Substitutions in an antibody Fv directed at a bacterial toxin

An arginine in a loop of the target, a bacterial toxin, met both chains of the starting antibody Fv. Nearby helices presented aromatic side chains and lysines. All structures and binding outcomes described here were computed, and none was measured.

Target sequence: MYRLSVEASTDLDSILDYSFINFGANVMIKYYKSLEKCFDILDDNPDLGIEVEHIRPDYLCLQHRSHLIFYKKIKVGILIVRLLHANMDVSRHFN

Starting design: VH: QVQLVQSGAEVKKPGASVKVSCKAFGYTSTSYDIHWVRQAPGQGLEWVGWINIGNGNTNYAQKFQGRVTMTRDTSISTAYMELSRLRSDDTAVYYCARPNDHFDVLDIWGQGTMVTVSS VL: DIQMTQSPSSVSASVGDRVTIACRASESVDDDLNWYQQRPGKAPQLLIYAADLLQSGVPSRFSGSGSGTDFTLTINSLQPEDFATYYCQQNNRYPYTFGGGTKLEIK

The two are predicted to dock like this:
């Protein structure tokens, strides 16, 4: 089972708030379900993402639609560390 | 309003190349994808690929790999699609389109550019 | 590549009719199925995305349904502006692929 960091949980909440405000409840719910499915796929197949050593050692990144999913492998499954919009300056969100 | 405006019609001979432009208006962000879709006369739609304007990353349909090159100029918010070694079956209207946020569905389309390849 | 098969290839109907267009994918595309309308000489316009989400500004007489491999576009109470060609399209995986189109003609 995948887990979300505190930062990734906050990121997810922000994504869903934005989705609701701009597109309404139906779009938000459908997009949320697509993200959850993607997290499950990554938990089952942790090597699907690309290594992003220039950001952090041991981080992997997969793009799901408009969002980048940053994660790392842990003892049991994966930890989702950030969820950033694909248009964001990624370097400003890691330190 | 977001709008995509494409370059004008082109007539080319077999073996030549064509370069079509697509300029985006109404956005301030320079990091977004532009997709290219073509339609032969009286036929359906065919996806060619995409380019990200911000970073220049591309994805081409395998059918076009080796013949298509997508580039961009971020200073004027413009994407380009170049198709080389043209054949008569490349005659088509070439559309650029933008994916929407969240679902990557093509919700904004350019007006199309007719490319005619004839001897 | 995922092949998209539309049926019928054309249909004749009258203003006020209900029309149903089918789209079948050669492999599951989950809900990643979109519908476009194309009027003669114009670019395609998005109607429905993610199988059943109505694009902003599209009349409620348009609806979509289905999941996996089998999808349907329904147009209730046809209007004169609805006579066009309709395409389904999957964006589950690259290359994105379109159905062959369904031409809706006035009877």
């Amino acid at each position: 089972m995948y887990r979300l960091s505190v930062e990734a949980s906050t990121d997810l909440d922000s994504i869903l708030d934005y989705s609701f405000i701009n597109f309404g409840a139906n779009v938000m719910i459908k997009y949320y379900k697509s993200l959850e499915k993607c997290f499950d796929i990554l938990d089952d197949n942790p090597d699907l993402g690309i290594e992003v050593e220039h950001i952090r050692p041991d981080y992997l990144c997969l793009q799901h639609r408009s969002h980048l999913i940053f994660y790392k492998k842990i003892k049991v499954g994966i930890l989702i560390v950030r969820l950033l919009h694909a248009n964001m300056d990624v370097s400003r969100h890691f330190n | 309003q977001v709008q995509l405006v494409q370059s004008g019609a082109e007539v080319k001979k077999p073996g030549a190349s064509v370069k079509v432009s697509c300029k985006a208006f109404g956005y301030t962000s320079t990091s977004y994808d532009i997709h290219w879709v073509r339609q032969a006369p009286g036929q359906g739609l065919e996806w060619v690929g995409w380019i990200n304007i911000g970073n220049g990353n591309t994805n081409y349909a395998q059918k076009f790999q080796g013949r298509v090159t997508m580039t961009r100029d971020t200073s004027i918010s413009t994407a380009y699609m170049e198709l080389s070694r043209l054949r008569s079956d490349d005659t088509a209207v070439y559309y650029c389109a933008r994916p929407n946020d969240h679902f990557d569905v093509l919700d904004i389309w350019g007006q199309g550019t007719m490319v005619t390849v004839s001897s | 590549d995922i092949q998209m098969t539309q049926s019928p290839s054309s249909v004749s109907a009258s203003v006020g009719d209900r029309v149903t267009i089918a789209c079948r994918a050669s492999e599951s595309v989950d809900d990643d199925l979109n519908w476009y309308q194309q009027r003669p000489g114009k670019a395609p316009q998005l109607l429905i995305y993610a199988a059943d989400l109505l694009q902003s500004g599209v009349p409620s007489r348009f609806s979509g349904s289905g999941s996996g491999t089998d999808f349907t576009l329904t147009i209730n109470s046809l209007q004169p502006e609805d006579f066009a060609t309709y395409y389904c399209q999957q964006n589950n995986r690259y290359p994105y692929t379109f159905g062959g189109g369904t031409k809706l003609e006035i009877k």

Heavy- and light-chain residues carry the prefixes H: and L:, target residues carry none, and numbering is sequential along each chain. Each variant was made from the running best and compared with it.

The first substitution was H to Y at position H:102, where histidine hydrogen-bonded to S19 and lay against F23 and Y31. Predicted binding was weaker. Tyrosine reached further, to I15, Y18 and H67, but lost the S19 hydrogen bond, which may have mattered more than the added packing.

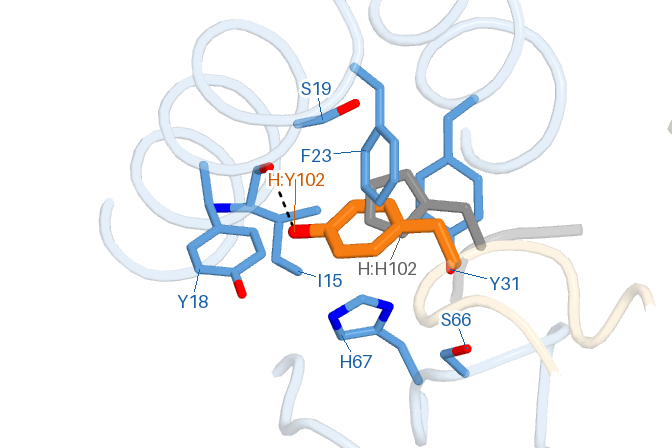
H to Y at position H:102 near S19, F23 and Y31, with the old side chain gray, the new one orange and target residues blue. Dashes in these pictures mark polar contacts in a single prediction; the text goes by what most predictions agree on, which may be fewer bonds.

D to H at position H:101 replaced an aspartate that hydrogen-bonded to S66 and H85 and touched F23. This was predicted to impair binding. Histidine rested against Y18 and H85 but bonded to S66 and H85 only through its backbone, suggesting that the carboxylate suited these polar partners better.

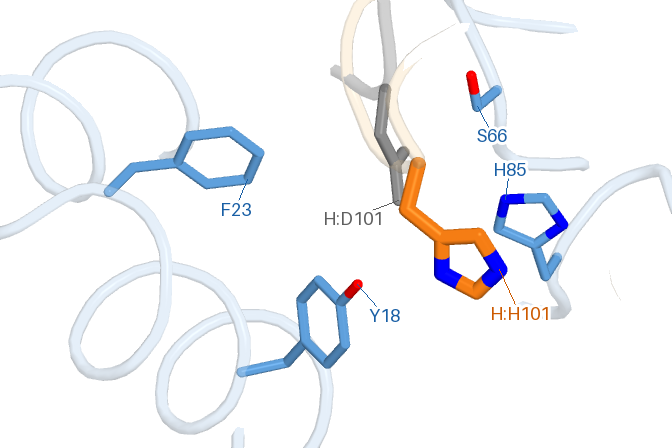
D to H at position H:101, with Y18, F23, S66 and H85.

The next variant combined D to N at position H:33, P to G at H:99, N to D at L:92 and Y to W at L:96. Neither heavy-chain residue had a lasting target contact, and both light-chain residues only grazed R65. Predicted binding was much stronger, and this became the running best. L:D92 formed a salt bridge with K37, while H:N33, H:N55 and H:N57 hydrogen-bonded to Q63 and H:W50 settled against it. H:G99 and L:W96 made no persistent contact. The new contacts plausibly helped, although the variant did not separate the four substitutions.

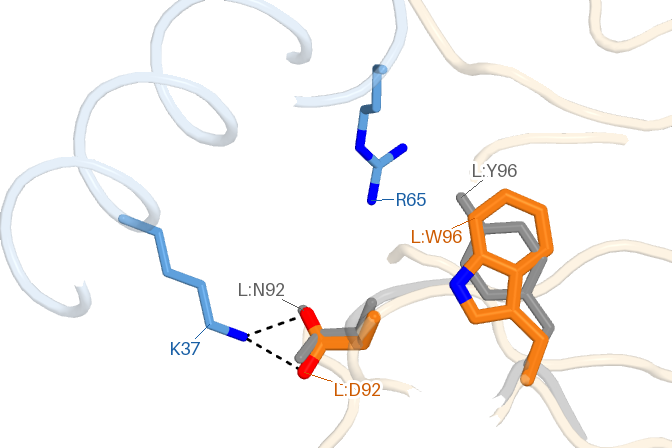
N to D at position L:92 and Y to W at L:96, with K37 and R65 and the old binder overlaid on the new pose.

S to T at position H:31 came with D to R at L:30, D to N at L:32 and N to M at L:91. The serine had bonded to N87, the aspartates had paired with K37 and R65 respectively, and the L:N91 backbone had bonded to R65. The variant was predicted to bind far more weakly. H:T31 and L:N32 still hydrogen-bonded to N87 and R65, but both salt bridges, the L:91 contact and much of the hold on Q63 disappeared. Removing acids beside a basic surface may have contributed.

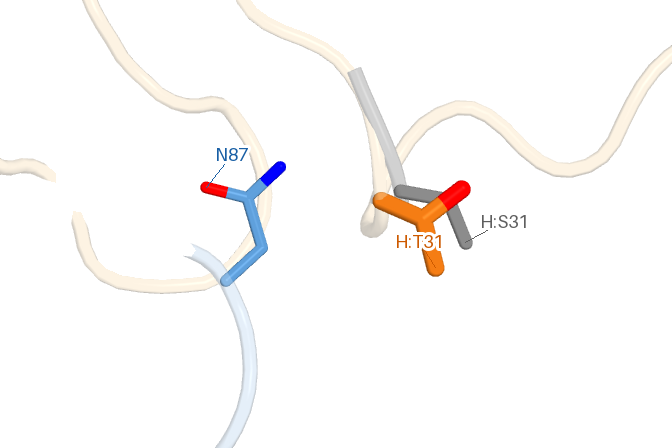
S to T at position H:31, with N87 and the old binder overlaid on the new pose.

F to L at position H:103 altered a residue lying against V27, K30 and Y31. It was predicted to be helpful and was carried forward. Leucine retained V27 and Y31, and H:N33 gained a hydrogen bond to the R65 backbone, although L:D52 lost its salt bridge with K30. The smaller hydrophobic side chain perhaps let neighboring loops seat better.

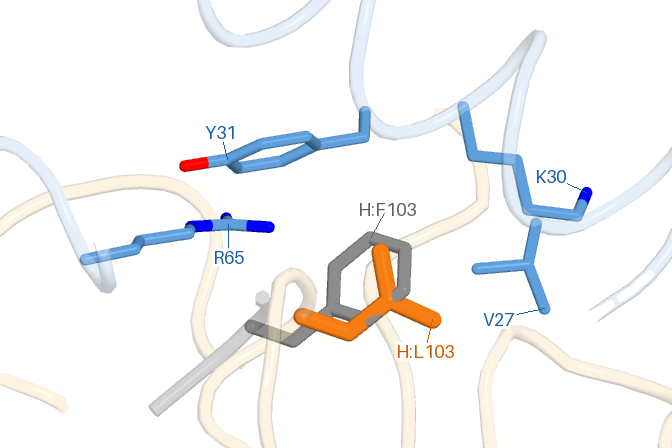
F to L at position H:103, with V27, K30, Y31 and R65.

Another variant joined N to Y at position H:33, N to F at H:52, D to F at H:101 and D to K at L:92. In that order, the old residues had bonded to Q63 and R65, brushed Q63 and A86, bonded to S66 and H85, and paired with K37. It was far inferior by the score. No reliable binding arrangement emerged, so contacts could not explain the result.

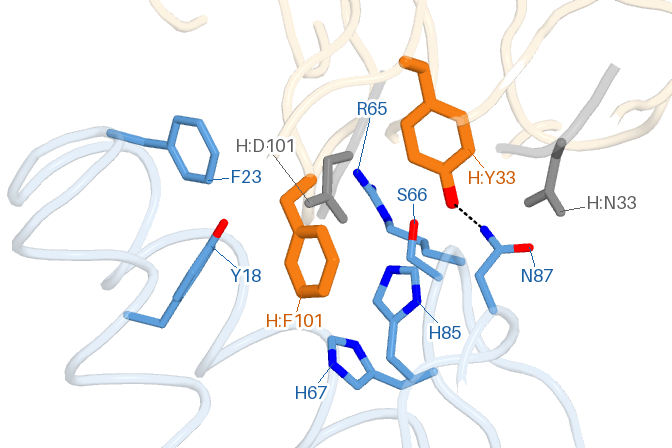
D to F at position H:101 and N to Y at H:33, with target residues including F23, R65, S66 and H85.

D to R at position H:101 reversed the charge of the residue bonded to S66 and H85. Predicted binding was much weaker. Arginine stayed against F23 and hydrogen-bonded to Y18, but was probably too long, or unsuitably charged, to keep the aspartate's partners.

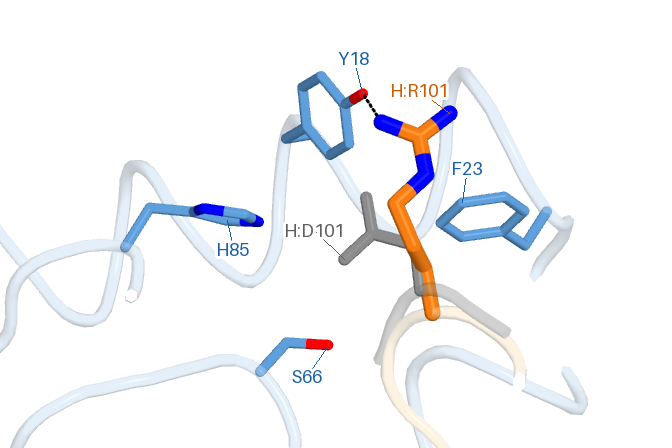
D to R at position H:101, with Y18, F23, S66 and H85.

N to D at position H:33 was then combined with D to S at H:101, D to Y at L:92 and Y to D at L:94. Together the first three had engaged Q63, R65, F23, S66, H85 and K37, whereas L:Y94 had no stable partner. The set was predicted to be very harmful. Of the new residues, only H:S101 held the target, through a backbone bond to S66. The combined loss of polar contacts was the likely cause.

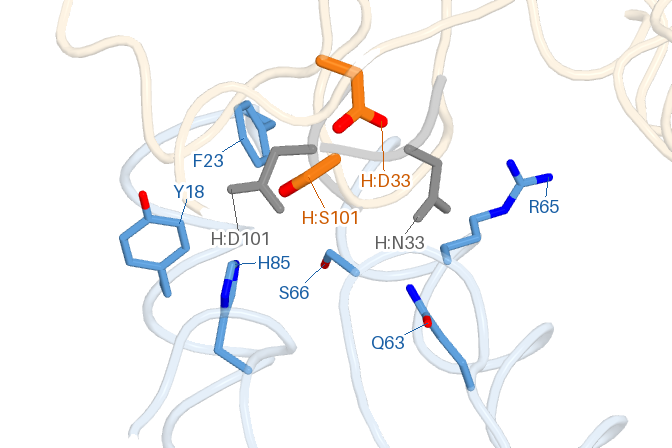
D to S at position H:101 and N to D at H:33, with Y18, F23, Q63, R65, S66 and H85.

D to P at position H:101 again replaced the aspartate contacting F23, S66 and H85. This variant was predicted to bind much more weakly. Proline kept only F23, and the bonds from H:S31 to N87 and H:N33 to Q63 were lost. Its side chain cannot hydrogen-bond, and its rigid ring may also have distorted the loop.

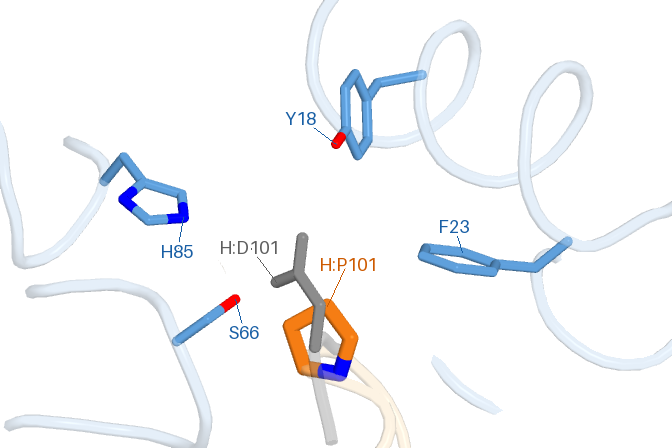
D to P at position H:101, with Y18, F23, S66 and H85.

Y to E at position L:49 changed a framework residue that scarcely reached V27. The result was inferior by the score. Glutamate was equally peripheral, while L:D52 regained K30 and H:H102 exchanged contact with H67 for Y18. These shifts offered no clear explanation.

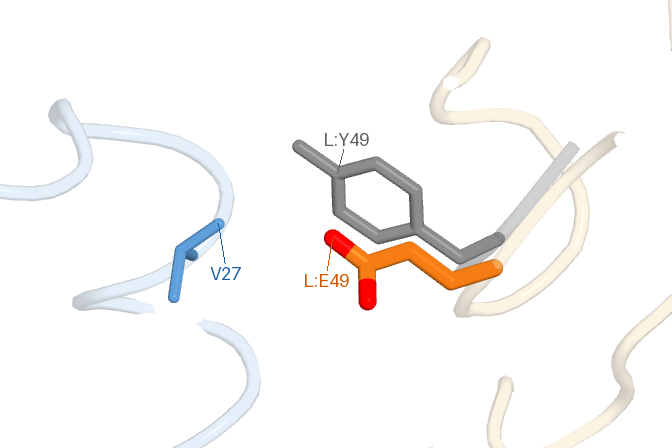
Y to E at position L:49, with V27.

D to Y at position L:32 replaced a salt-bridge partner of R65. It was predicted to improve binding and entered the running best. Tyrosine lay along K30 and S34 and hydrogen-bonded to their backbones, while L:D52 and L:L53 recovered contact with K30. A closer fit to this helix apparently outweighed the lost charge pair.

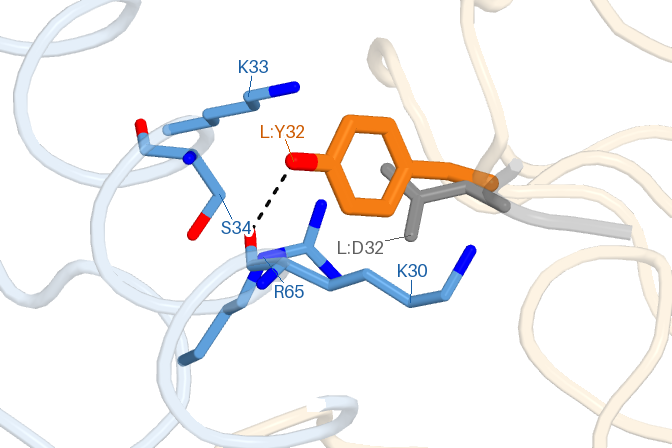
D to Y at position L:32, with K30, K33, S34 and R65.

N to G at position H:33 removed the amide bonded to Q63 and the R65 backbone. Predicted binding was far weaker. Glycine made no lasting contact, H:W50 left Q63 and H:S31 left N87, suggesting that the asparagine had helped position the heavy chain.

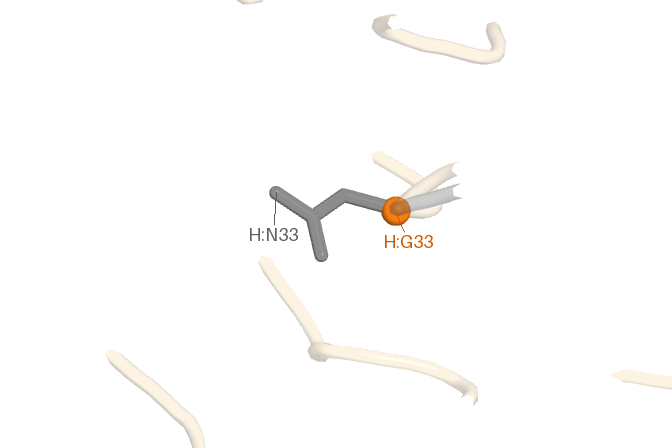
N to G at position H:33, with the old binder overlaid on the new pose.

D to W at position H:104 enlarged a residue resting against R65. This was predicted to impair binding severely. Tryptophan contacted R65 and hydrogen-bonded to S66, but H:N33 lost Q63 and H:S31 lost N87. Its bulk probably displaced neighboring loops.

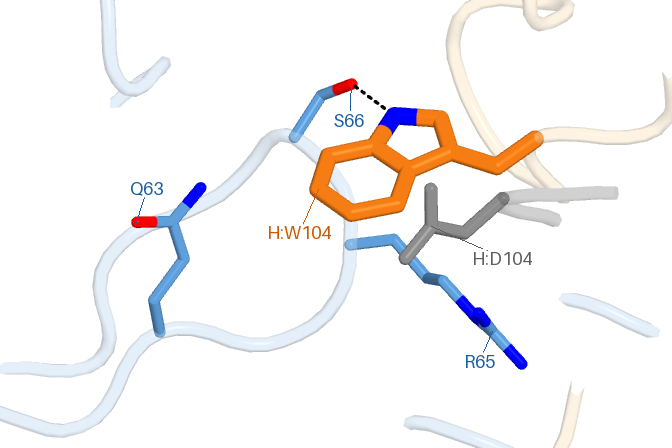
D to W at position H:104, with Q63, R65 and S66.

N to D at position H:33, now made alone, restored the starting residue where asparagine bonded to Q63 and R65. It was predicted to be very harmful. Aspartate held neither partner, and H:W50 again left Q63. Although similar in size, aspartate is charged and lacks the amide's hydrogen-bond donor, which probably explained the difference.

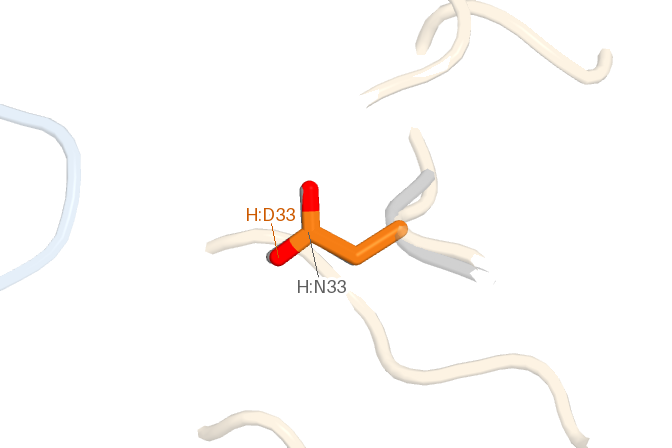
N to D at position H:33, with the old binder overlaid on the new pose.

N to E at position H:55 changed another hydrogen-bond partner of Q63. The variant was far inferior by the score. Glutamate lost that bond and merely skimmed A86, M88 and V90, so a longer, charged side chain seemed poorly suited here.

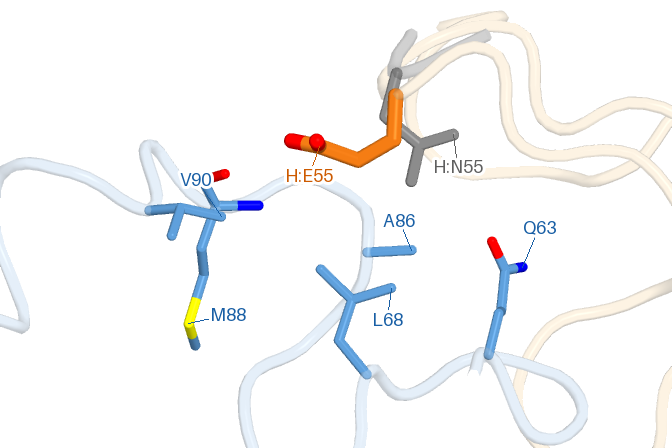
N to E at position H:55, with Q63, L68, A86, M88 and V90.

The best design overall carried H:N33, H:G99, H:L103, L:Y32, L:D92 and L:W96, and was predicted to bind far more tightly than the start, with a confidently modelled interface.

Final design: VH: QVQLVQSGAEVKKPGASVKVSCKAFGYTSTSYNIHWVRQAPGQGLEWVGWINIGNGNTNYAQKFQGRVTMTRDTSISTAYMELSRLRSDDTAVYYCARGNDHLDVLDIWGQGTMVTVSS VL: DIQMTQSPSSVSASVGDRVTIACRASESVDDYLNWYQQRPGKAPQLLIYAADLLQSGVPSRFSGSGSGTDFTLTINSLQPEDFATYYCQQNDRYPWTFGGGTKLEIK

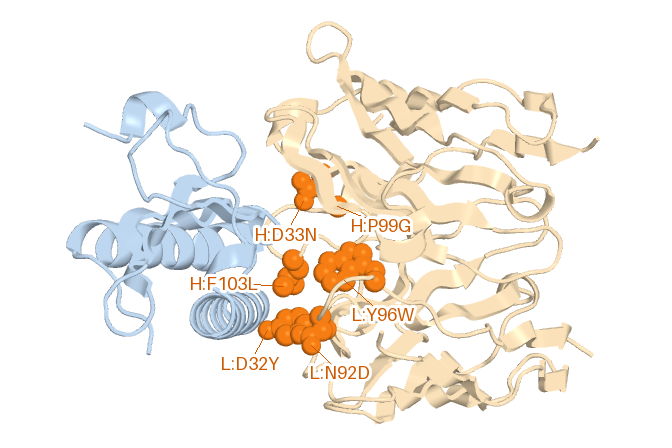
The final complex, with the target pale blue, the binder pale orange and side chains that differ from the start as orange spheres.

The predictions favored compact polar side chains on the heavy chain: asparagine at H:33 and H:55 for Q63, supported by H:W50 and H:N57; aspartate at H:101 for S66 and H85; histidine at H:102 for S19; and aspartate at H:104 beside R65. Along the helix running from V27 to K37, they favored leucine at H:103 and tyrosine at L:32. Acids at L:30 and L:92 faced K37, and those at L:31 and L:52 faced K30, although none was tested alone.

They disfavored every replacement tried for H:D101, glycine or aspartate at H:33, glutamate at H:55 or L:49, and larger aromatics at H:102 or H:104, where added contacts came at the expense of existing hydrogen bonds.